# Substitutions in a nanobody designed against a PepSY domain-containing protein

The target was a PepSY domain-containing protein from *Chryseobacterium*.

Target sequence: MITKEQALEIVKQYLQDRKREYISIDEKDEIYYQEQKMINYGKYEDKIRNIFVVTYYLEGYQEPIPQFVIVDAETGEVHCTYTKHGYAEEWEDDDEL

Starting nanobody, numbered sequentially along the chain: QVQLVESGGGMVQPGGSLRLSCAASGFTFSDYQMSWVRRAPGKGPEWVSDIEADSGEIWYADSVKGRFTISRDNAKNTLYLQMNSLKPEDTALYYCARIVLTPREVGDHWGQGTQVTVSS

Backbone model:
């Protein structure tokens, strides 16, 4: 199982690779482990996995907008990023099609 | 144990209408925001609409605004999606979902889905 510090570094690299800007990211003391979560999207669809949630924030009008990055606790793979109304993919940028 | 059961799907011609229902059990329905999520053949999930507890704030994806209406009846533990002016691109498996997103808890529970097919 990876550590919270490893999960944080994985997410920082994941965001850098995708050129995702952010105003802040929660540090290891604010990174939460969750057991036995059903994965409903991606490689592990319909599998139960242990995960870390690493939250980063975008600038918002009245308050920061949280983005929730889901990291596999065993493999260190990023499963997805939950946004308020969807998922972000590894290649997800604004798609004009 | 959260249980969500969708119904009301079927085959319909373009321009037609369908009403989806979702029966919820195993949790206090009135405490949770509820969502409709659809998955078209060969594509990833698309969030369609969200409704806050007590029928408060509602959100629609741009692709369905003006055509779809989400609602809930907390006394009956039931979520609804009224779909009007249906198009072939609305063909998908439609899931009722309870999605929780906070730094301390991220989780989603989906039903089995109900199929909507829009074709001539």
């Amino acid at each position: 199982m990876i550590t919270k510090e490893q999960a944080l570094e994985i997410v920082k690299q994941y965001l850098q690779d995708r050129k995702r800007e952010y105003i802040s990211i929660d540090e290891k003391d604010e990174i939460y482990y969750q057991e036995q979560k059903m994965i409903n999207y991606g490689k592990y669809e319909d599998k139960i996995r242990n995960i870390f949630v690493v939250t980063y924030y975008l600038e918002g009008y009245q308050e920061p907008i949280p983005q929730f990055v889901i990291v596999d606790a065993e493999t260190g793979e990023v499963h997805c990023t939950y946004t308020k109304h969807g998922y972000a993919e590894e290649w997800e940028d604004d798609d004009e099609l | 144990q959260v249980q969500l059961v969708e119904s009301g799907g079927g085959m319909v011609q373009p321009g037609g209408s369908l009403r989806l229902s979702c029966a919820a059990s195993g949790f206090t329905f009135s405490d949770y925001q509820m969502s409709w999520v659809r998955r078209a053949p060969g594509k990833g999930p698309e969030w369609v609409s969200d409704i806050e507890a007590d029928s408060g704030e509602i959100w629609y994806a741009d692709s369905v605004k003006g055509r779809f209406t989400i609602s809930r009846d907390n006394a009956k533990n039931t979520l609804y999606l009224q779909m009007n002016s249906l198009k072939p691109e609305d063909t998908a498996l439609y899931y009722c979902a309870r999605i929780v997103l906070t730094p301390r808890e991220v989780g989603d529970h989906w039903g089995q889905g109900t199929q909507v097919t829009v074709s001539s």

All structures and effects on binding were predicted by computer rather than measured.

## W59L + V106M

In the starting design, the first baseline, W59 in CDR2 rested against target H85. V106 in CDR3 sat among target V53, F68, I70 and Y82, with its backbone hydrogen-bonded to target Q34 and K37. With W59L + V106M, the nanobody was a far poorer predicted binder. It had no reliable bound arrangement to inspect. A smaller cover for the histidine or a longer chain in the hydrophobic patch could have been responsible.

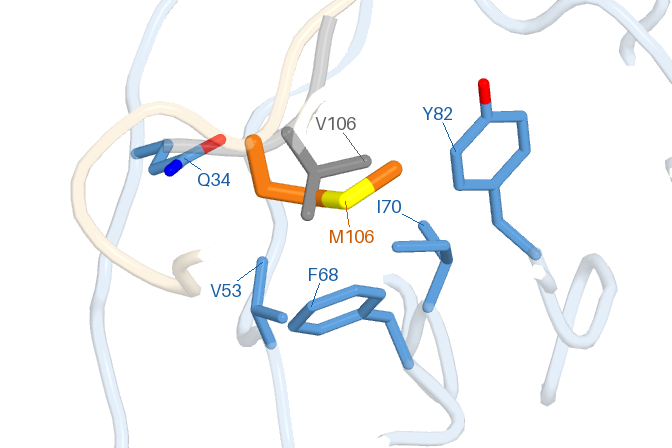
V106M beside target Q34, V53, F68, I70 and Y82, with the old side chain gray, the new one orange and target residues blue. Each close-up shows one of several predicted models, with close polar atoms joined by dashes; the description keeps to bonds found in a majority of the models.

## P103G + D108N

These CDR3 substitutions replaced P103, which lay against target F68, and D108, which hydrogen-bonded to target N40, Y82 and Y87. The variant was expected to be a much weaker binder, and its placement was uncertain. Glycine may have loosened the loop, while asparagine kept the size of aspartate but lost its charge.

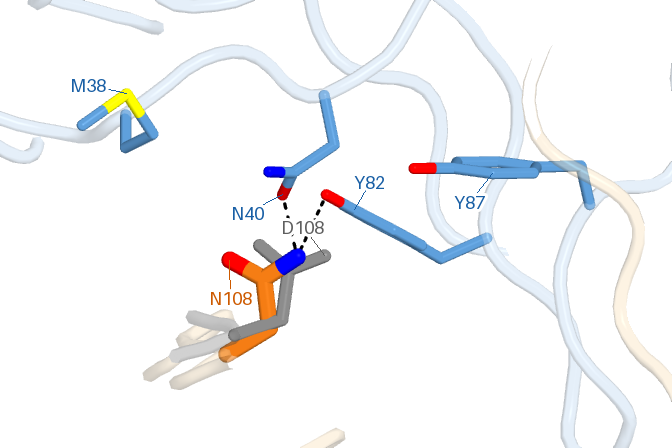
D108N with target M38, N40, Y82 and Y87.

## D50L + G107D

D50 in CDR2 hydrogen-bonded to target H85, and G107 in CDR3 grazed target K37. Changing them to leucine and aspartate, respectively, gave a better predicted binder, which became the baseline.

L50 only brushed target K84 and H85, and D107 had no persistent partner. Elsewhere, binder W59 gained a hydrogen bond to target H85 and P103 reached target T55, while D108 lost its backbone bond to target N40. The benefit may have been indirect and could not be assigned to either substitution.

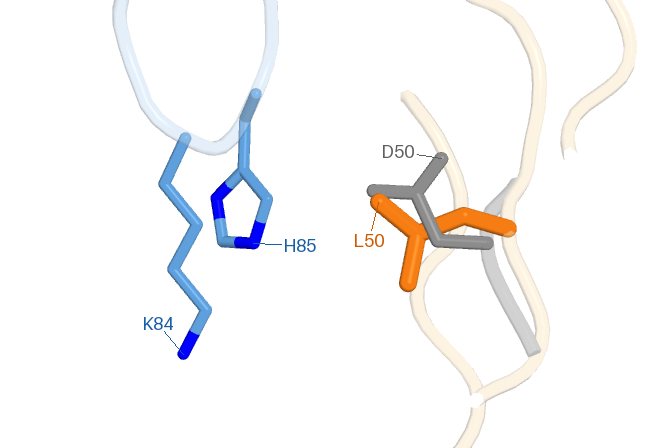
D50L next to target K84 and H85.

## L101I + T102Q

In CDR3, L101 leaned on target F68 and Y82, while T102 lay at the edge of the interface. L101I + T102Q produced a poorer predicted binder and was set aside. I101 kept both aromatic partners and Q102 skimmed target F68, but binder V106 lost contact with target I70. Altered branching at either position may have shifted the loop.

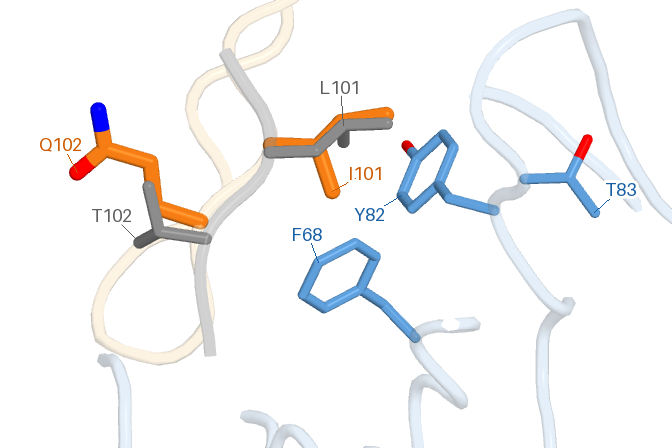
L101I + T102Q near target F68, Y82 and T83.

## R104I + V106N

This variant replaced R104, which lay along target Y32, and V106, which contacted target V53, I70 and Y82. Much weaker binding was expected than for the baseline, and no dependable complex emerged. Burying a polar amide in a hydrophobic patch was a plausible cost, although the loss of arginine could also have mattered.

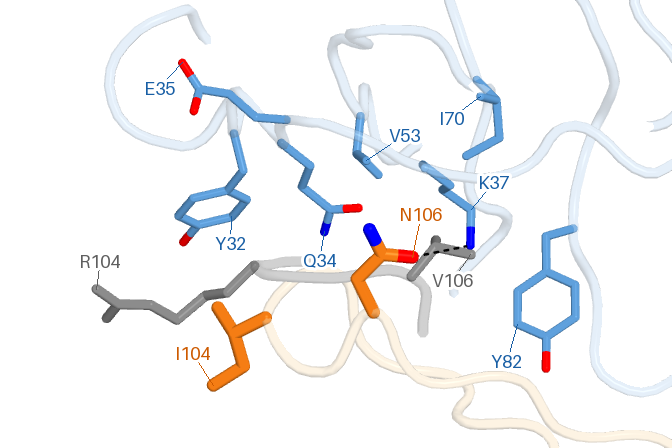
R104I + V106N with target Y32, Q34, V53, I70 and Y82.

## P103G + D108S

The ring of P103 met target T55 and F68, and D108 hydrogen-bonded to target N40 and Y82. Shrinking them to glycine and serine made a far poorer predicted binder. G103 made only glancing contacts, and S108 kept a bond to target N40 but not Y82. A new contact between binder L50 and target H85 apparently could not offset these losses.

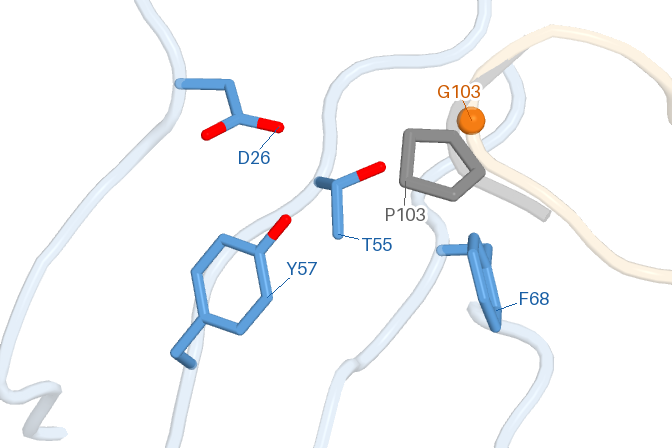
P103G beside target D26, T55, Y57 and F68.

## P103T + R104W

Threonine replaced P103 over target T55 and F68, and tryptophan replaced R104 at target Y32. The result was expected to be a weaker binder than the baseline. W104 still met target Y32, whereas T103 retained target T55 but lost F68. Proline's nonpolar ring and backbone constraint may both have been missed, though a cost from tryptophan could not be excluded.

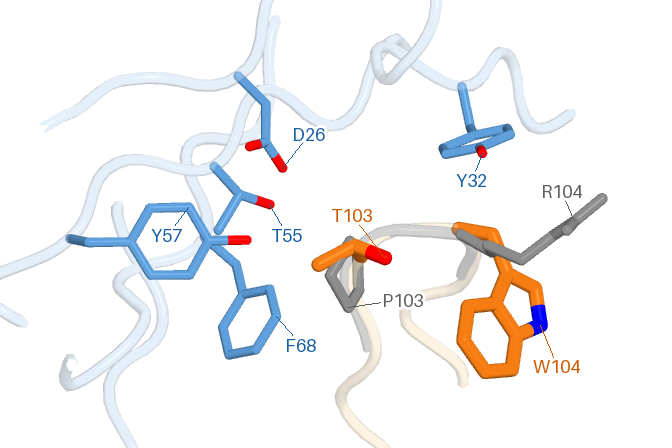
P103T + R104W with target Y32, T55, Y57 and F68.

## W59F + L101Y

W59 both covered and hydrogen-bonded to target H85, while L101 fitted against target F68 and Y82. W59F + L101Y yielded a much poorer predicted binder that could not be placed with confidence. Phenylalanine lacks the hydrogen-bond donor of tryptophan, and tyrosine may have been too bulky for the space leucine occupied.

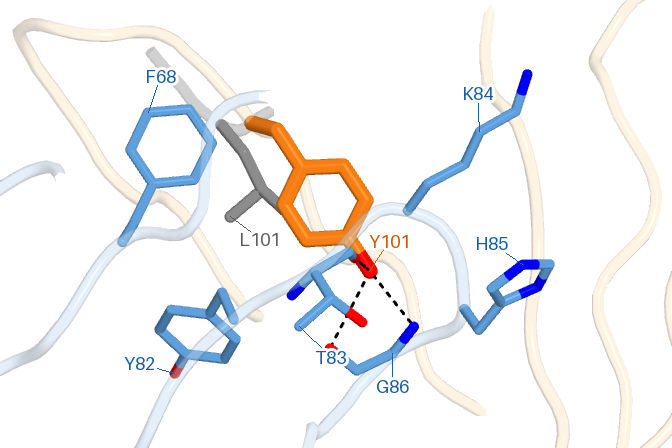
L101Y near target F68 and the stretch from Y82 to G86.

## L101I + V106D

These substitutions altered L101, beside target F68 and Y82, and V106, beside target V53, I70 and Y82. The variant was expected to bind far more weakly, and its contacts could not be established. Because L101I had also appeared in a less damaging pair, suspicion fell mainly on V106D, which would bring a charge onto a nonpolar surface.

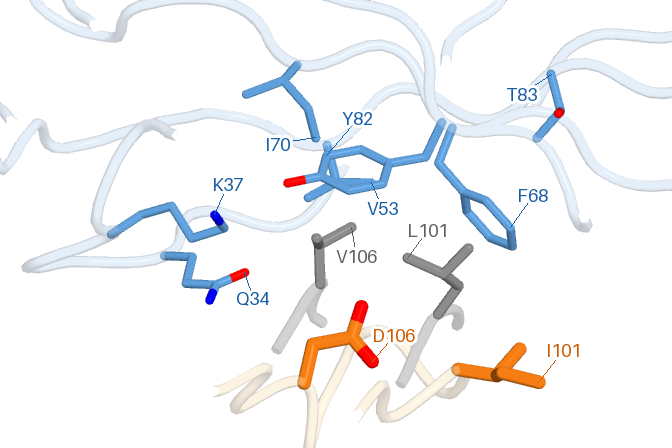
L101I + V106D laid onto the baseline's pose, with target V53, F68, I70 and Y82.

## Q33Y + V106I

Q33 in CDR1 had no lasting target contact, whereas V106 occupied the hydrophobic patch and bonded through its backbone to target Q34. Q33Y + V106I was a better predicted binder and became the baseline.

Y33 also lacked a steady partner. I106 kept the valine's contacts and added target K37 and F68. Binder D108 gained hydrogen bonds to target N40 and Y87, and P103 exchanged target T55 for Y32. Fuller packing was one possible explanation, but an indirect effect of Y33 was another.

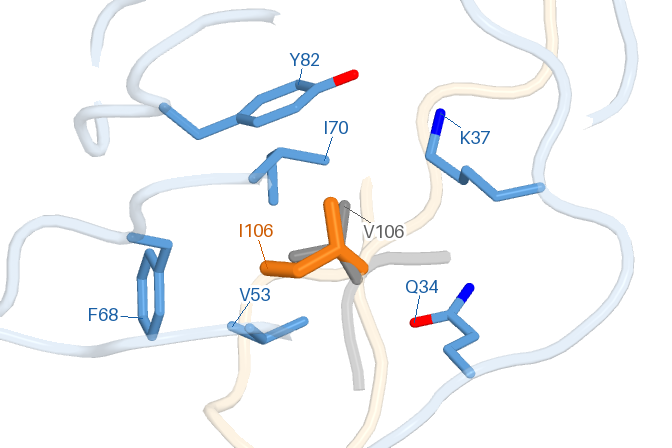
V106I among target Q34, K37, V53, F68, I70 and Y82.

## W59G + D108S

In this baseline, W59 still engaged target H85, and D108 combined a salt bridge to target K37 with hydrogen bonds to N40, Y82 and Y87. Trimming them to glycine and serine left a far poorer predicted binder. G59 lost the histidine, and S108 held only target N40. Framework residues R39, P45 and W47 also lost contacts. New ones, including a salt bridge from binder E105 to target K37, seemed inadequate replacements.

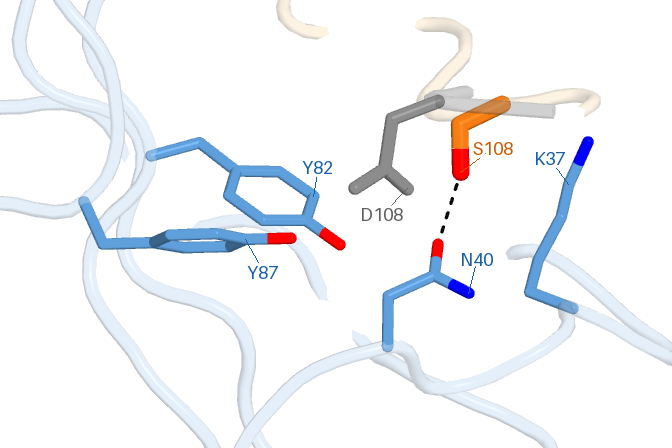
D108S with target K37, N40, Y82 and Y87.

## P103N + D108H

Asparagine replaced P103, now against target Y32 and F68, and histidine replaced D108 at the centre of its polar network. Weaker binding was expected. N103 hydrogen-bonded to target E30 and Q34 and kept Y32, but left F68. H108 merely rested on target Y82. Salt bridges appeared from binder E57 and E105 to target K84 and K37, respectively, and may have partly compensated for the lost network.

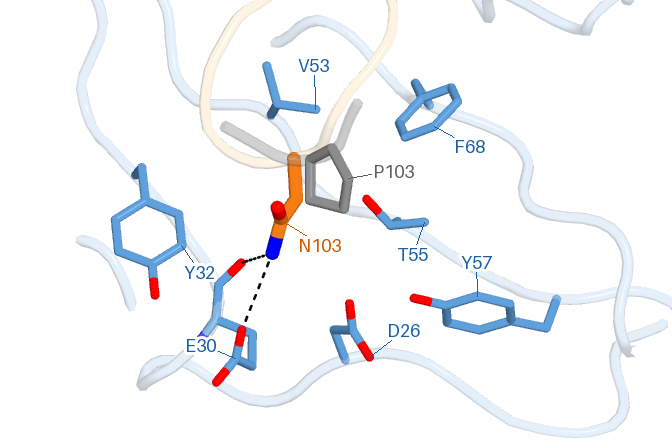
P103N near target E30, Y32, T55 and F68.

## I106V + D107G

This pair restored two starting residues in place of I106, in the hydrophobic patch, and D107, which only brushed target K37. The variant was a far poorer predicted binder, without a well-defined complex. Valine had served in earlier baselines, making D107G the likelier cause. The sparse contacts of D107 did not explain this. Since the starting design tolerated glycine alongside D50, overall charge or sequence context may have mattered.

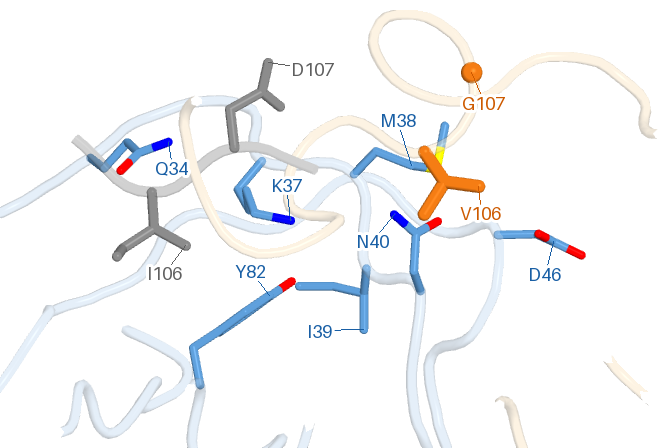
I106V + D107G laid onto the baseline's pose, with target Q34, K37, N40 and Y82.

## T102L + E105T

T102 and E105 in CDR3 made only marginal contact with target F68 and Q34, respectively. With T102L + E105T, the nanobody was expected to be a much weaker binder, and no trustworthy orientation was found. Direct contacts offered little explanation, so one or both residues may have supported the loop's shape.

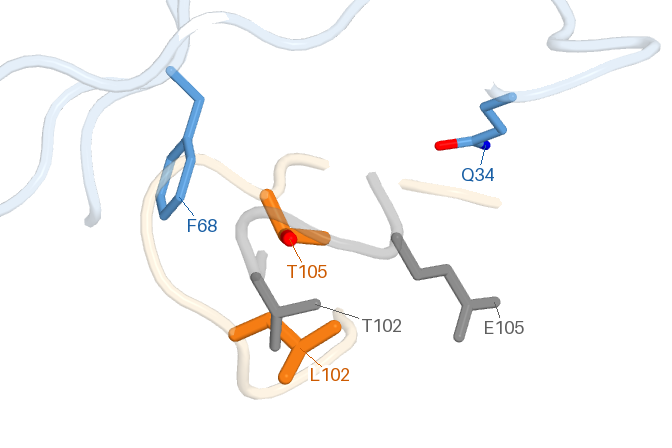
T102L + E105T laid onto the baseline's pose, with target Q34 and F68.

## L50M + D108E

Both substitutions lengthened a side chain. L50 had lightly touched target K84 and H85, and D108 had engaged target K37, N40, Y82 and Y87. The variant was a comparable predicted binder, so the baseline was retained.

M50 settled against target K84. E108 kept the hydrogen bonds to both tyrosines but lost those to N40, along with the salt bridge. Gains elsewhere, including a salt bridge from binder E57 to target K84, may have balanced this.

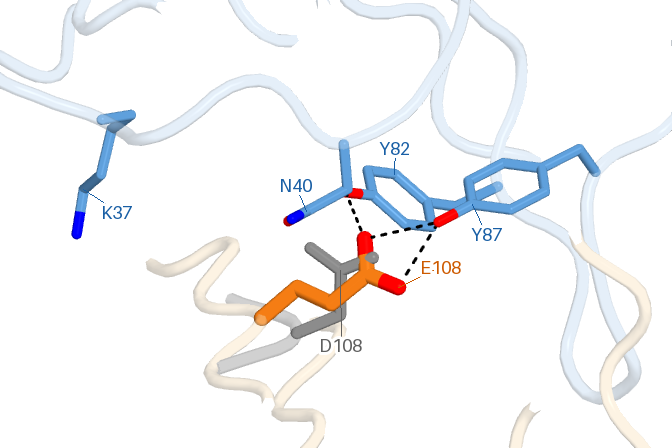
D108E beside target K37, N40, Y82 and Y87.

## L50D + D108E

Here the same substitution in the D108 network accompanied a return from leucine to aspartate near target K84 and H85. This combination was a poorer predicted binder than the baseline.

D50 hydrogen-bonded to target H85, while binder W59 lost its own bond to that residue, and W47 and W110 lost some packing. E108 engaged target K37, N40 and Y82. Only position 50 differed from the preceding variant, so methionine was favored over aspartate there, perhaps because aspartate competed with W59 for the histidine.

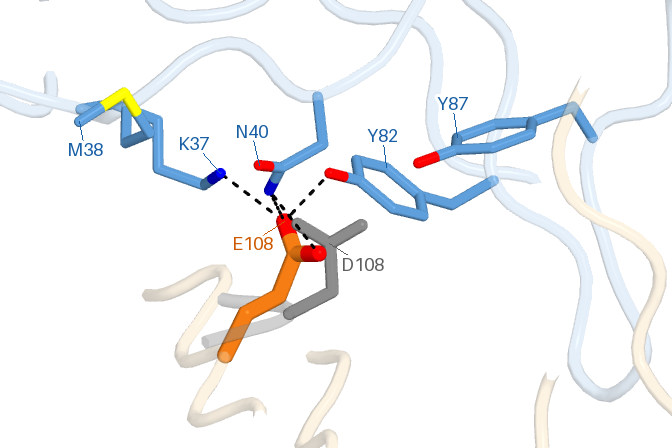
D108E with target K37, M38, N40, Y82 and Y87.

## S55D + I106V

S55 in CDR2 had no stable target contact, and I106 touched target K37 as well as the hydrophobic patch. S55D + I106V was expected to be a stronger binder and was carried forward.

D55 found no steady partner, and V106 kept target V53, F68, I70 and Y82 while releasing K37. That lysine formed a salt bridge with binder D107, and binder L50 and L101 closed against target K84. Valine may have made room for the bridge, or the added negative charge may have acted at a distance.

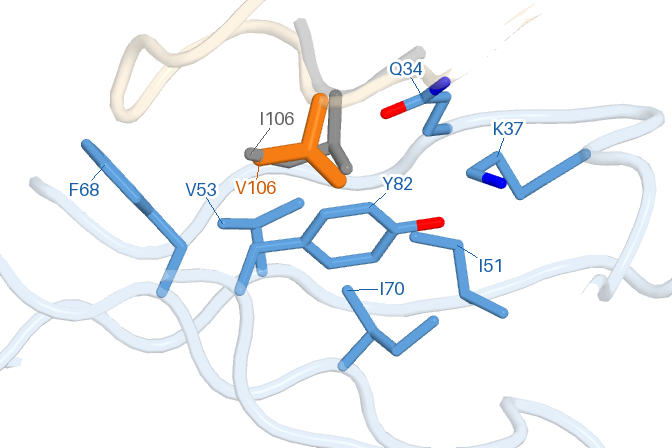
I106V among target Q34, K37, V53, F68, I70 and Y82.

## The resulting design: Q33Y + D50L + S55D + G107D

This last variant was the best overall, a far better predicted binder than the starting design, with a confidently modelled interface.

Final sequence: QVQLVESGGGMVQPGGSLRLSCAASGFTFSDYYMSWVRRAPGKGPEWVSLIEADDGEIWYADSVKGRFTISRDNAKNTLYLQMNSLKPEDTALYYCARIVLTPREVDDHWGQGTQVTVSS

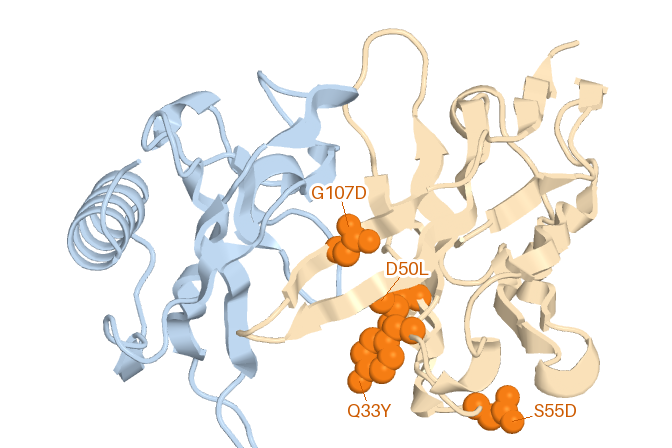
The final complex, with the target pale blue, the binder pale orange and side chains that differ from the start as orange spheres.

## What the target asked of a binder

The predictions favored nonpolar CDR3 side chains over the target's hydrophobic strands: leucine at 101 against F68 and Y82, proline at 103 against Y32 and F68, and valine or isoleucine at 106 among V53, F68, I70 and Y82. They also favored a carboxylate at binder position 108, where aspartate linked target K37, N40, Y82 and Y87, with a second aspartate at 107.

Around target K84 and H85, the preferred binder residues were tryptophan at 59 and leucine or methionine at 50, joined in the final design by a salt bridge from E52. Binder R104 lay on target Y32. Framework residues R39, P45, W47 and W110 completed the interface but were never varied.

The predictions argued against polar or charged residues at 106, glycine at 103, a smaller residue at 59, aspartate at 50 and loss of the carboxylate at 108. Even a pair of substitutions at the lightly contacting positions 102 and 105 proved costly. Because substitutions came in pairs, most of these preferences remained inferences from recurring patterns.